Mutating a minibinder against a Flavobacteriaceae alpha/beta hydrolase

Target, an alpha/beta hydrolase from Flavobacteriaceae: MGVNPNKIGIQGSSAGGHLAATTGTHYTKSYIDNPLKTNLRPDFMILTYPVISMTDELTHMGSRNNLLGKNASAEEIKEFSNELHVTSETPPTFITHAIDDNDVIVQNSLVFIAALQKNKVPVESFFYANGGHGFGMDNPTSDVQWIAHCIDWILKINKK

Starting binder, 64 residues: MIILIEIEMKIAKNLKAFEKFLKIVEEVIELAREGKIKEATITFEMKKGDKYYELTVKIIEIEN

Predicted structure:
Amino acid sequence: MGVNPNKIGIQGSSAGGHLAATTGTHYTKSYIDNPLKTNLRPDFMILTYPVISMTDELTHMGSRNNLLGKNASAEEIKEFSNELHVTSETPPTFITHAIDDNDVIVQNSLVFIAALQKNKVPVESFFYANGGHGFGMDNPTSDVQWIAHCIDWILKINKK
Amino acid sequence: MIILIEIEMKIAKNLKAFEKFLKIVEEVIELAREGKIKEATITFEMKKGDKYYELTVKIIEIEN
């Protein structure tokens, strides 16, 4: 034999971070027809300045309006507030965010981290004081860049 | 192998579009786990009026 299944991480930024986190928190509700019962859970997640919550207090309203419309129900808001769907089976997660992000407020990352920690899911974070929203691979306000730490974390979490 | 699936979602205008993107991501996870796809960039586009929806899925192999 010699076949080892690949370890699959998913990475998403901003609204794509919401899609990525939904994949990791909602995988038990297959959105495809899954008659073969294949494993749809990513093995780990990387979320960069992610939209997480759809609540009035935390959401990026543009993302919520796009996803759920301007008249979103309380049920839809709760369904797609990913911090509310973390379990002990949620994949290990790396999160990076700038504290001065005025588009997707950093509390989105903080509430997700808190939910992961409460559920004893491995989580690593890298926060910048500055950089705003959407800094990408390189934050010019910092001499230290998140991607090298993220790669080290990926290798560490997958050594088992 | 460690495979990273990078997603970039420009906009999902409604829940149906979002669910289609979830389906695409789930299919990519399945293919990548089975080793059927390993390094690719796949763009899915959908246009409605003057706005478009775009999902880019980038599949990257990470060396040990």
């Amino acid at each position: 034999m010699g076949v080892n299944p690949n370890k699959i991480g998913i990475q998403g930024s901003s609204a794509g971070g919401h899609l990525a986190a939904t994949t990791g928190t909602h995988y038990t509700k297959s959105y495809i027809d899954n008659p073969l019962k294949t494993n749809l859970r990513p093995d780990f997640m990387i979320l960069t300045y992610p939209v997480i919550s759809m609540t009035d207090e935390l959401t990026h309203m543009g993302s919520r309006n796009n996803l759920l419309g301007k008249n979103a129900s309380a049920e839809e808001i709760k369904e797609f507030s990913n911090e509310l769907h973390v379990t002990s089976e949620t994949p290990p997660t790396f999160i990076t965010h700038a504290i001065d992000d005025n588009d997707v407020i950093v509390q989105n990352s903080l509430v997700f981290i808190a939910a992961l920690q409460k559920n004893k899911v491995p989580v690593e974070s890298f926060f910048y004081a500055n950089g705003g929203h959407g800094f990408g691979m390189d934050n010019p306000t910092s001499d230290v860049q998140w991607i090298a730490h993220c790669i080290d974390w990926i290798l560490k979490i997958n050594k088992k | 192998m460690i495979i990273l699936i990078e997603i970039e979602m420009k906009i999902a205008k409604n829940l149906k579009a979002f669910e289609k993107f979830l389906k695409i991501v789930e299919e990519v996870i399945e293919l990548a786990r089975e080793g059927k796809i390993k390094e690719a960039t796949i763009t899915f586009e959908m246009k409605k009026g003057d706005k478009y929806y775009e999902l880019t899925v980038k599949i990257i192999e990470i060396e040990n």

Every structure and binding effect described here is computed rather than measured.

1. Problem: The starting binder is our baseline. Its first strand pairs with the target's backbone, and there I5 hydrogen-bonds to target G9 and Q11 while touching target I8. Does I5Y compromise predicted recognition of the target? Solution: Yes, severely, and no reliable complex emerges. Tyrosine's ring is probably too bulky to fit beside the paired strands.

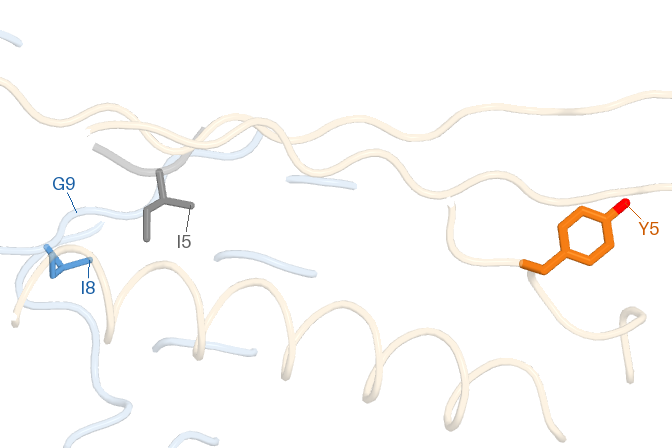
I5Y laid onto the baseline pose near target I8 and G9, with the old side chain gray, the new one orange and target residues blue. Here and below, any dashes link polar atoms that lie close in one sampled model; the text goes by what most predictions agree on, which may be fewer bonds.

2. Problem: In the binder's helix, F18 nestles among target H18, L19, T22, L67 and F80. A32 hydrogen-bonds to target N6, and R33's contacts include a salt bridge to target D43. True or false: F18M, A32Q and R33W together strengthen predicted binding. Solution: False; it gets far weaker, with no trustworthy pose. Losing both an aromatic anchor and a charge pair could explain this, but the effects cannot be separated.

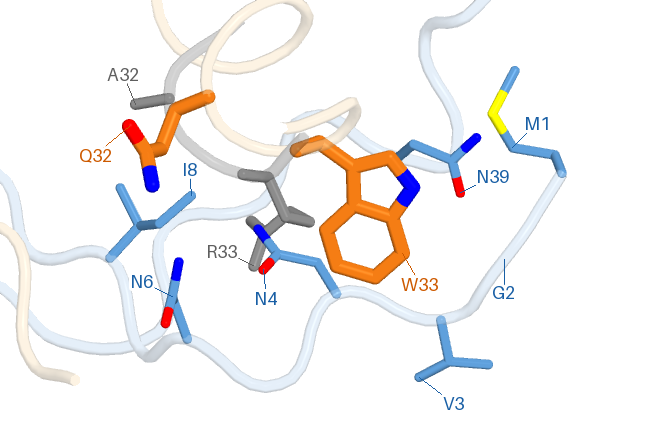
R33W and A32Q near target N4, N6, I8 and N39.

3. Problem: On the helix, E27 touches target I32 and I29 touches target I8 and L40; in the third strand, I62 meets target I154. Explain briefly how E27I, I29R and I62H change predicted binding. Solution: They erode it badly, leaving the placement uncertain. A charged arginine in I29's greasy niche is a plausible but unproven cause.

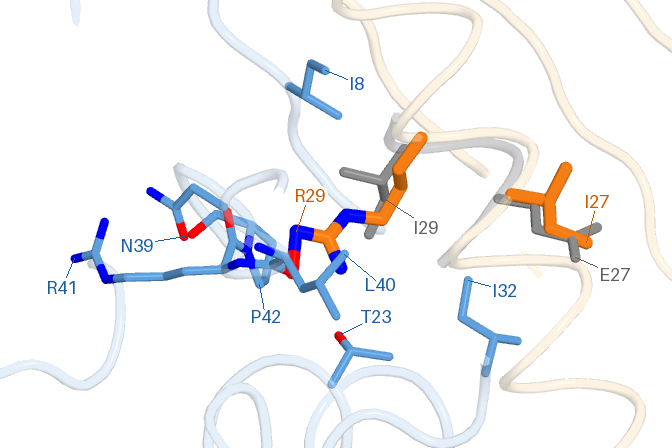
I29R and E27I near target I8, I32 and L40.

4. Problem: In the first strand, I2 contacts target F44, I154 and N158, while I7 lies against target I10, L19 and A20 and pairs with target Q11. I62 meets target I154. How does the I2V, I7K, I62Y variant stack up against the baseline on predicted binding? Solution: Far behind it, without a dependable pose. Burying lysine at position 7 would likely be costly, though the other mutations may contribute.

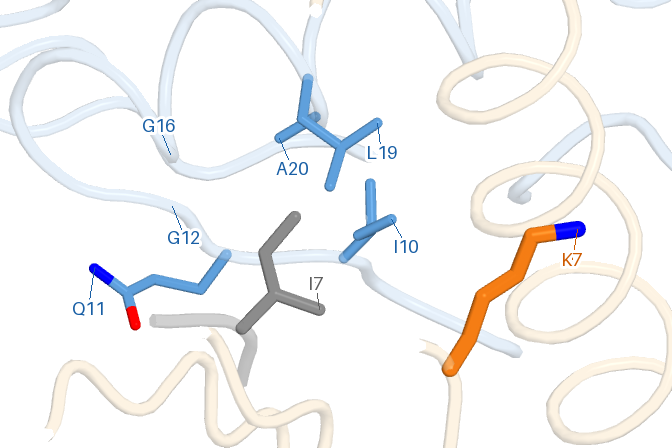
I7K laid onto the baseline pose near target I10, L19 and A20.

5. Problem: Helix residue E19 touches target Y31. E26 hydrogen-bonds to the backbone of target Y31 and I32, and rests against both and target L40. I62 meets target I154. After E19R, E26T and I62V, does predicted binding go down? Solution: No, it stays about level. R19 still reaches target Y31, T26 keeps only target L40, and V62 has no lasting contact. E26's hydrogen bonds thus seem dispensable. The baseline stands.

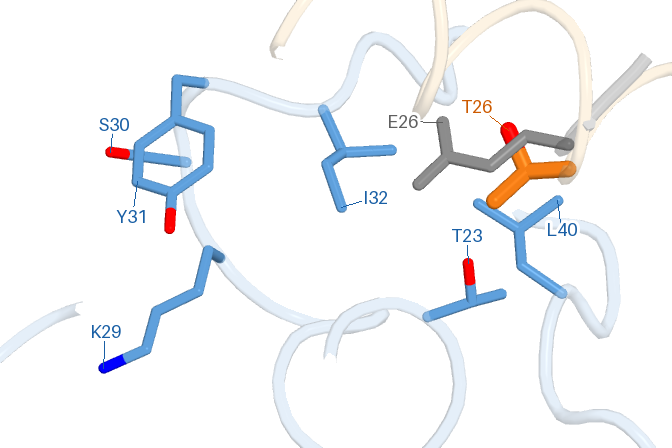
E26T near target Y31, I32 and L40.

6. Problem: I5 pairs with the target strand, loop residue A12 grazes target N66 and L67, and E26 holds the target's Y31–I32 backbone. Indicate whether I5Y, A12S and E26K raise, lower or preserve predicted binding. Solution: They lower it, and the binder sits differently. Y5 and S12 make no persistent contact, while K26 meets target I32, N34, T38 and L40. Given variant 1, tyrosine disrupting the strand pairing is the leading suspect.

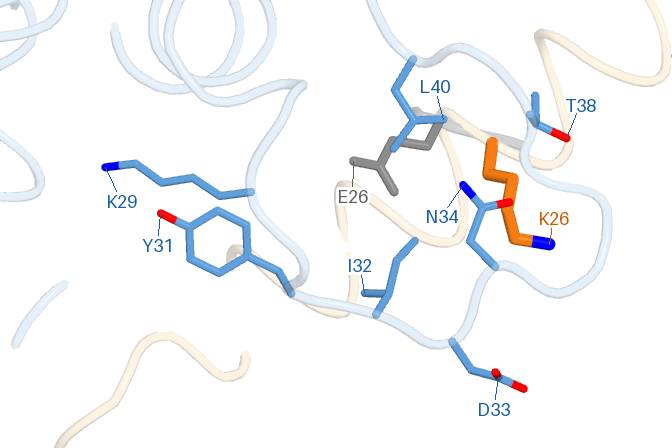
E26K near target I32, N34, T38 and L40.

7. Problem: Helix residue F21 leans on target L19. Does F21Y compromise predicted recognition? Solution: No, recognition is essentially unaffected. Y21 keeps that contact, although binder E19 loses target Y31. The ring presumably does the work, with the added hydroxyl offering little. We keep F21.

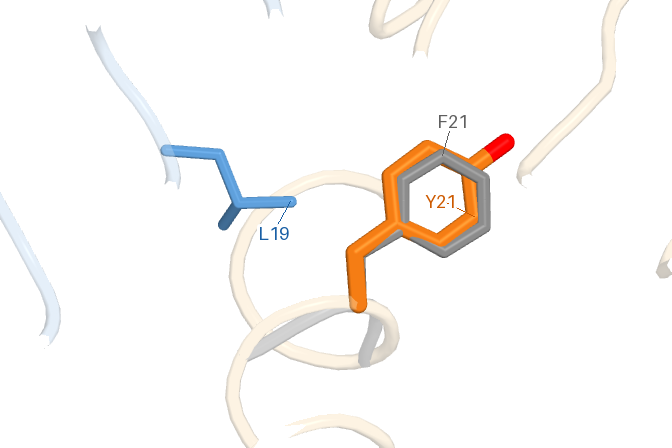
F21Y beside target L19.

8. Problem: The binder's first residue, M1, makes a backbone hydrogen bond with target K7. True or false: M1S strengthens predicted binding. Solution: True, it improves. S1 keeps that bond and adds another, from its own backbone to target N6. A small polar residue may let the chain end settle closer. This variant becomes the baseline.

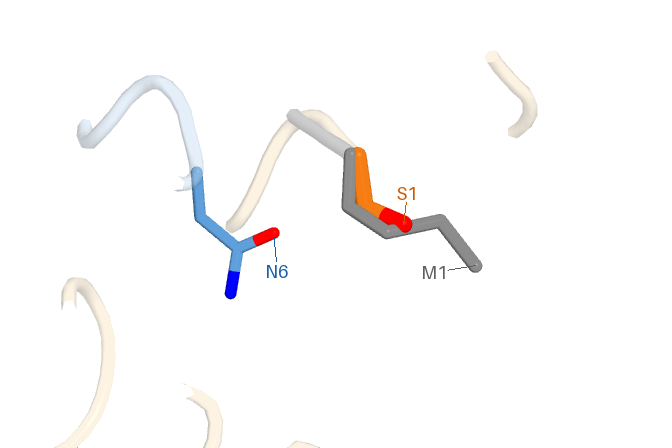
M1S beside target N6.

9. Problem: R33 touches target I8, hydrogen-bonds to the backbone of target N39 and R41, and forms a salt bridge with target D43. Explain briefly how R33W alone changes predicted binding. Solution: It erodes it. W33 only brushes its surroundings; binder A32 gains target I8, but binder I29 loses target L40. Tryptophan evidently cannot replace arginine's charge and multiple hydrogen-bond donors, which probably accounts for part of variant 2's decline too.

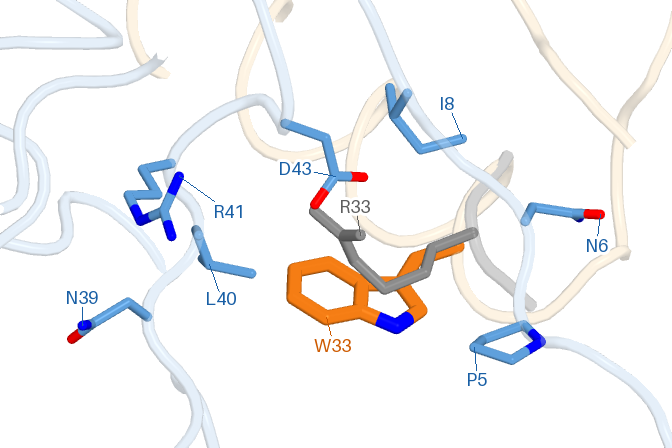
R33W near target I8, N39, R41 and D43.

10. Problem: I2 contacts target F44, I154 and N158, while fellow strand residues E6 and E63 skim target Q11 and L155, respectively. How does the I2T, E6T, E63M variant stack up on predicted binding? Solution: Roughly level with the baseline, which stays. T2 retains target F44 and hydrogen-bonds to target N158, T6 remains peripheral, and M63 covers target I154 and L155. Gains and losses may simply cancel.

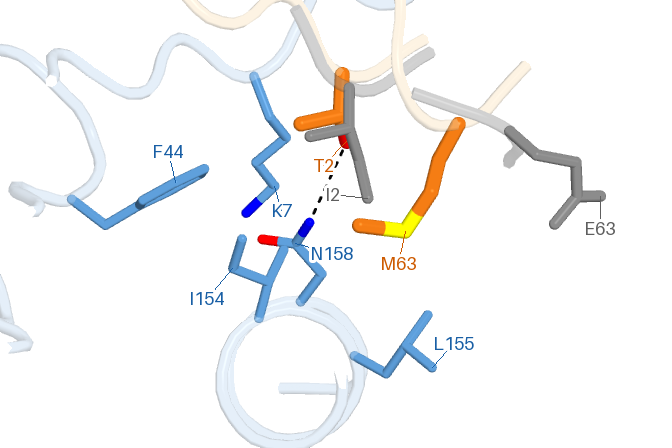
I2T and E63M near target F44, I154, L155 and N158.

11. Problem: M9, in the first strand, touches target A15 and L19. After M9P, does predicted binding go down? Solution: No, it holds about level. P9 meets target G16 and L19, while binder L4 and E6 gain target I46 and Q11, respectively. Proline often disrupts strands, but this position lies beyond the stretch paired with the target, which may explain the tolerance. M9 stays.

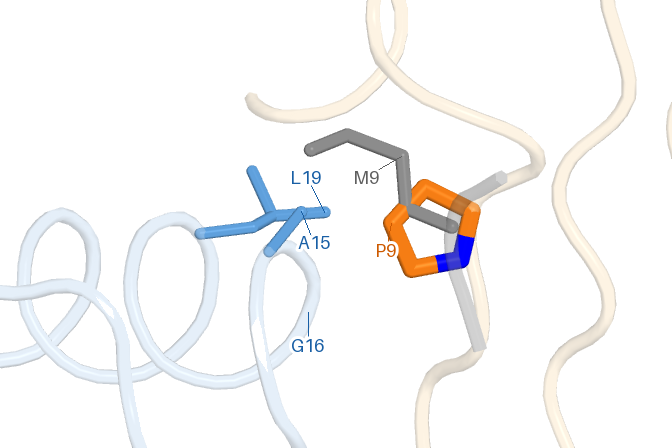
M9P near target A15, G16 and L19.

12. Problem: I3 touches target N6 and I8 and pairs with target K7 and G9. E6 skims target Q11, and helix residue E30 skims target L40. Indicate whether I3Y, E6T and E30R raise, lower or preserve predicted binding. Solution: They raise it, giving a new baseline. Y3 keeps I3's contacts, T6 stays marginal, and R30 reaches target I32 and T38. Binder L4 and I5 gain target I10, though binder I29 loses target I8 and A32 loses its hydrogen bond. Added packing may explain the gain, but no single mutation can claim it.

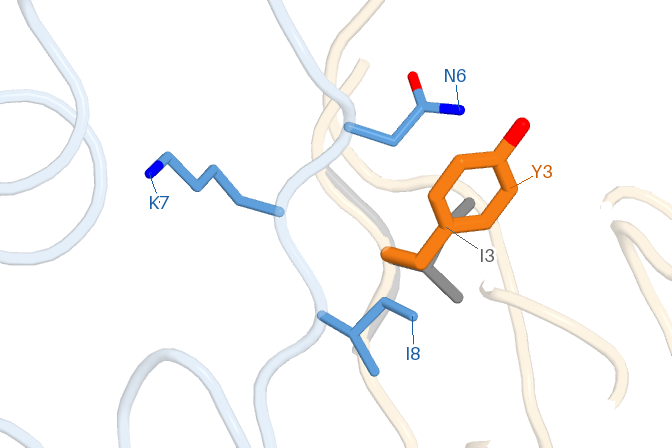
I3Y near target N6, K7 and I8.

13. Problem: Y3 lies against target N6 and I8, helix residue E34 touches and hydrogen-bonds to target T38, and E63 grazes target L155. Do Y3L, E34D and E63L compromise predicted recognition? Solution: Yes, so the baseline stands. L3 keeps the strand pairing but loses target I8, D34 retains only the hydrogen bond, and L63 has no stable partner. Binder I5 also loses target I10. Thinner packing is a reasonable explanation, possibly shared among the mutations.

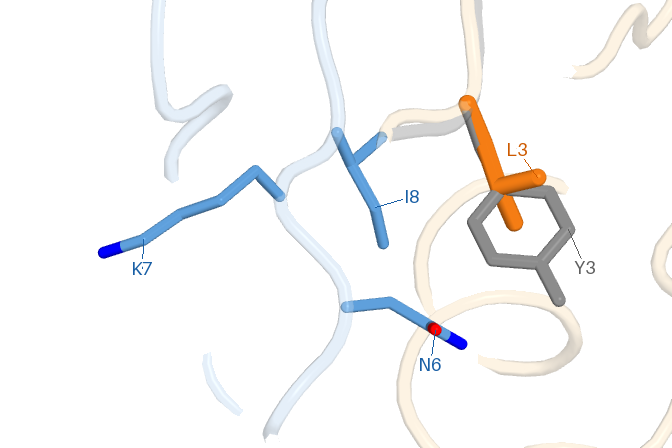
Y3L near target N6, K7 and I8.

14. Problem: K13, in the loop before the helix, makes only glancing contact with target N66. True or false: K13P strengthens predicted binding. Solution: True, and this variant becomes the baseline. P13 forms a backbone hydrogen bond with target L67, while binder A12 now rests on target S63 and N66 and hydrogen-bonds to the latter. Binder L4 and M9 give up some packing. Proline likely stiffens the loop in a shape that suits the target.

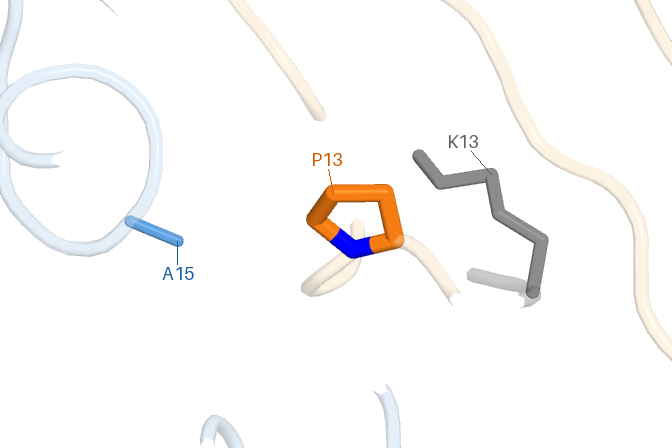
K13P near target A15, with the old binder laid onto the new pose.

15. Problem: A12 sits against target S63 and N66, helix residue V25 against target T23, and E63 against target L155. Explain briefly how A12S, V25T and E63M change predicted binding. Solution: They leave it about as is. S12 adds a side-chain hydrogen bond to target N66, T25 keeps target T23, and M63 adds target I154. These contacts may be too exposed to matter much, and none of the mutations is kept.

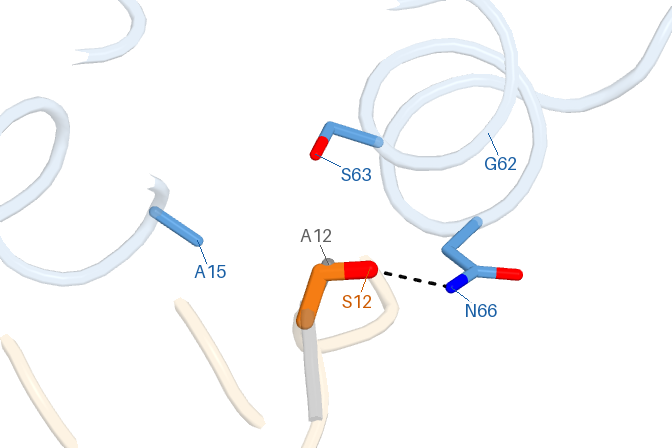
A12S near target S63 and N66.

16. Problem: E26 hydrogen-bonds to the backbone of target Y31 and touches target Y31, I32 and L40. How does the E26F variant stack up on predicted binding? Solution: Roughly level, so E26 stays. F26 gives up the hydrogen bond but keeps the packing and extends it to target T23 and Y27. The wider nonpolar contact perhaps just repays the lost bond.

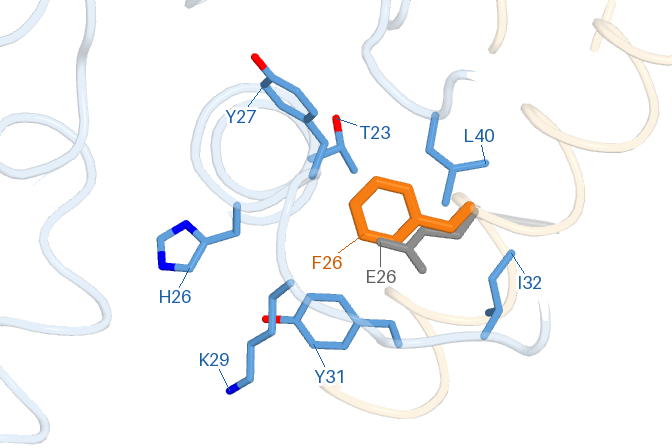
E26F among target T23, Y27, Y31, I32 and L40.

17. Problem: F18 fills the pocket around target L19, L67 and F80, R33 engages target N39, R41 and D43, and E34 hydrogen-bonds to target T38. After F18M, R33M and E34K, does predicted binding go down? Solution: Yes, it does. M18 keeps all of F18's partners, but M33 touches only target I8, and K34 makes no sustained contact. The lost polar network is the likeliest cause, consistent with variant 9, though the other mutations may share the blame.

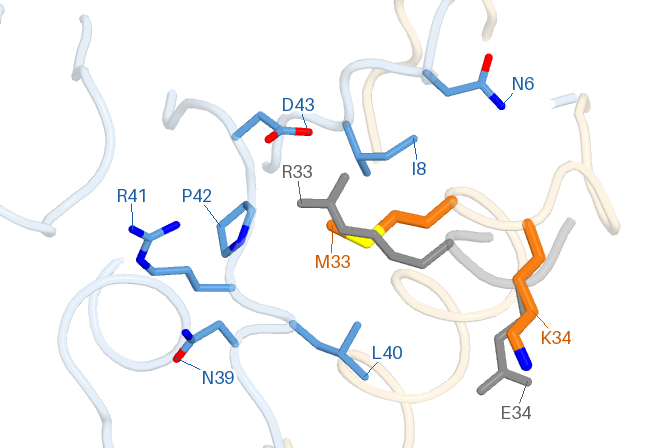
R33M and E34K near target I8, N39, R41 and D43.

18. Problem: A12 contacts target S63 and N66, E26 contacts target Y31, I32 and L40, and A32 touches target I8. Indicate whether A12S, E26F and A32V raise, lower or preserve predicted binding. Solution: They roughly preserve it, and the baseline stands. S12 again adds a hydrogen bond to target N66, F26 again reaches target T23 and Y27, and V32 keeps target I8. Extra contacts, it appears, need not bring extra predicted affinity.

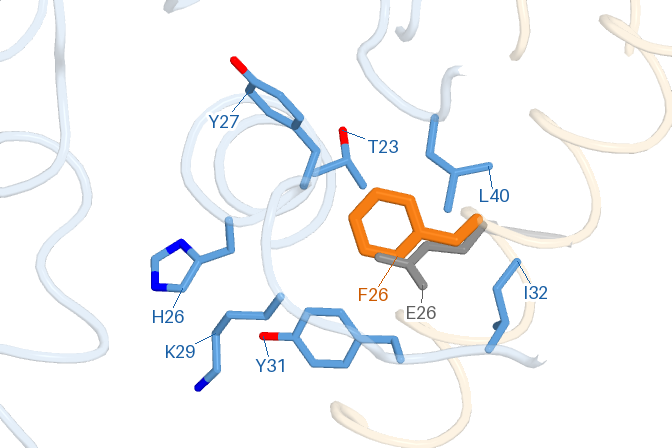
E26F near target T23, Y27, Y31 and I32.

The best design overall is variant 14, carrying M1S, I3Y, E6T, K13P and E30R. Its interface is modelled with confidence, and its predicted binding is far better than the starting binder's.

Final binder: SIYLITIEMKIAPNLKAFEKFLKIVEEVIRLAREGKIKEATITFEMKKGDKYYELTVKIIEIEN

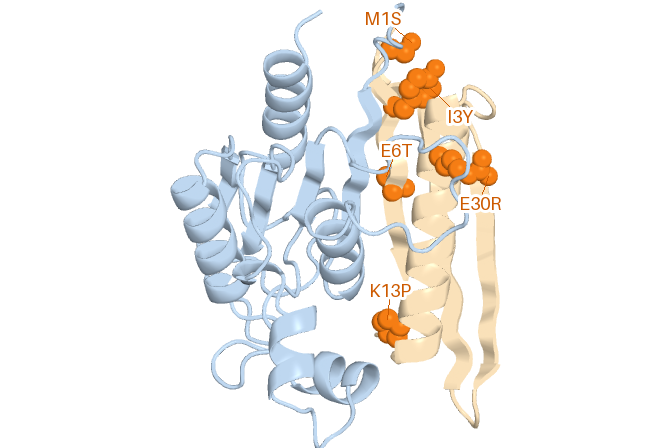
The whole final complex, with the target pale blue, the binder pale orange and side chains that differ from the start as orange spheres.

What, then, does this target want? The predictions favor a binder strand paired with target K7, G9 and Q11, with serine at binder position 1 and isoleucines at 5 and 7 against target I8, I10, L19 and A20. In the following loop they favor proline at 13, which appears to set the backbone against target N66 and L67.

Along the helix, they favor nonpolar side chains at 18, 22 and 29, facing target L19, T22, L40, L67 and F80, and arginine at 33 to reach target D43 and the backbone of target N39 and R41. Binder Y3 and R30 belong to a favored combination, though neither is tested alone, and glutamate at 34 supplies a hydrogen bond to target T38. Binder positions 9, 21 and 26 tolerate some change without a predicted gain.

The predictions argue against tyrosine at binder position 5 and against exchanging R33 for a hydrophobic residue. More tentatively, since the evidence comes from combined mutations, they disfavor positive charges at the nonpolar positions 7 and 29.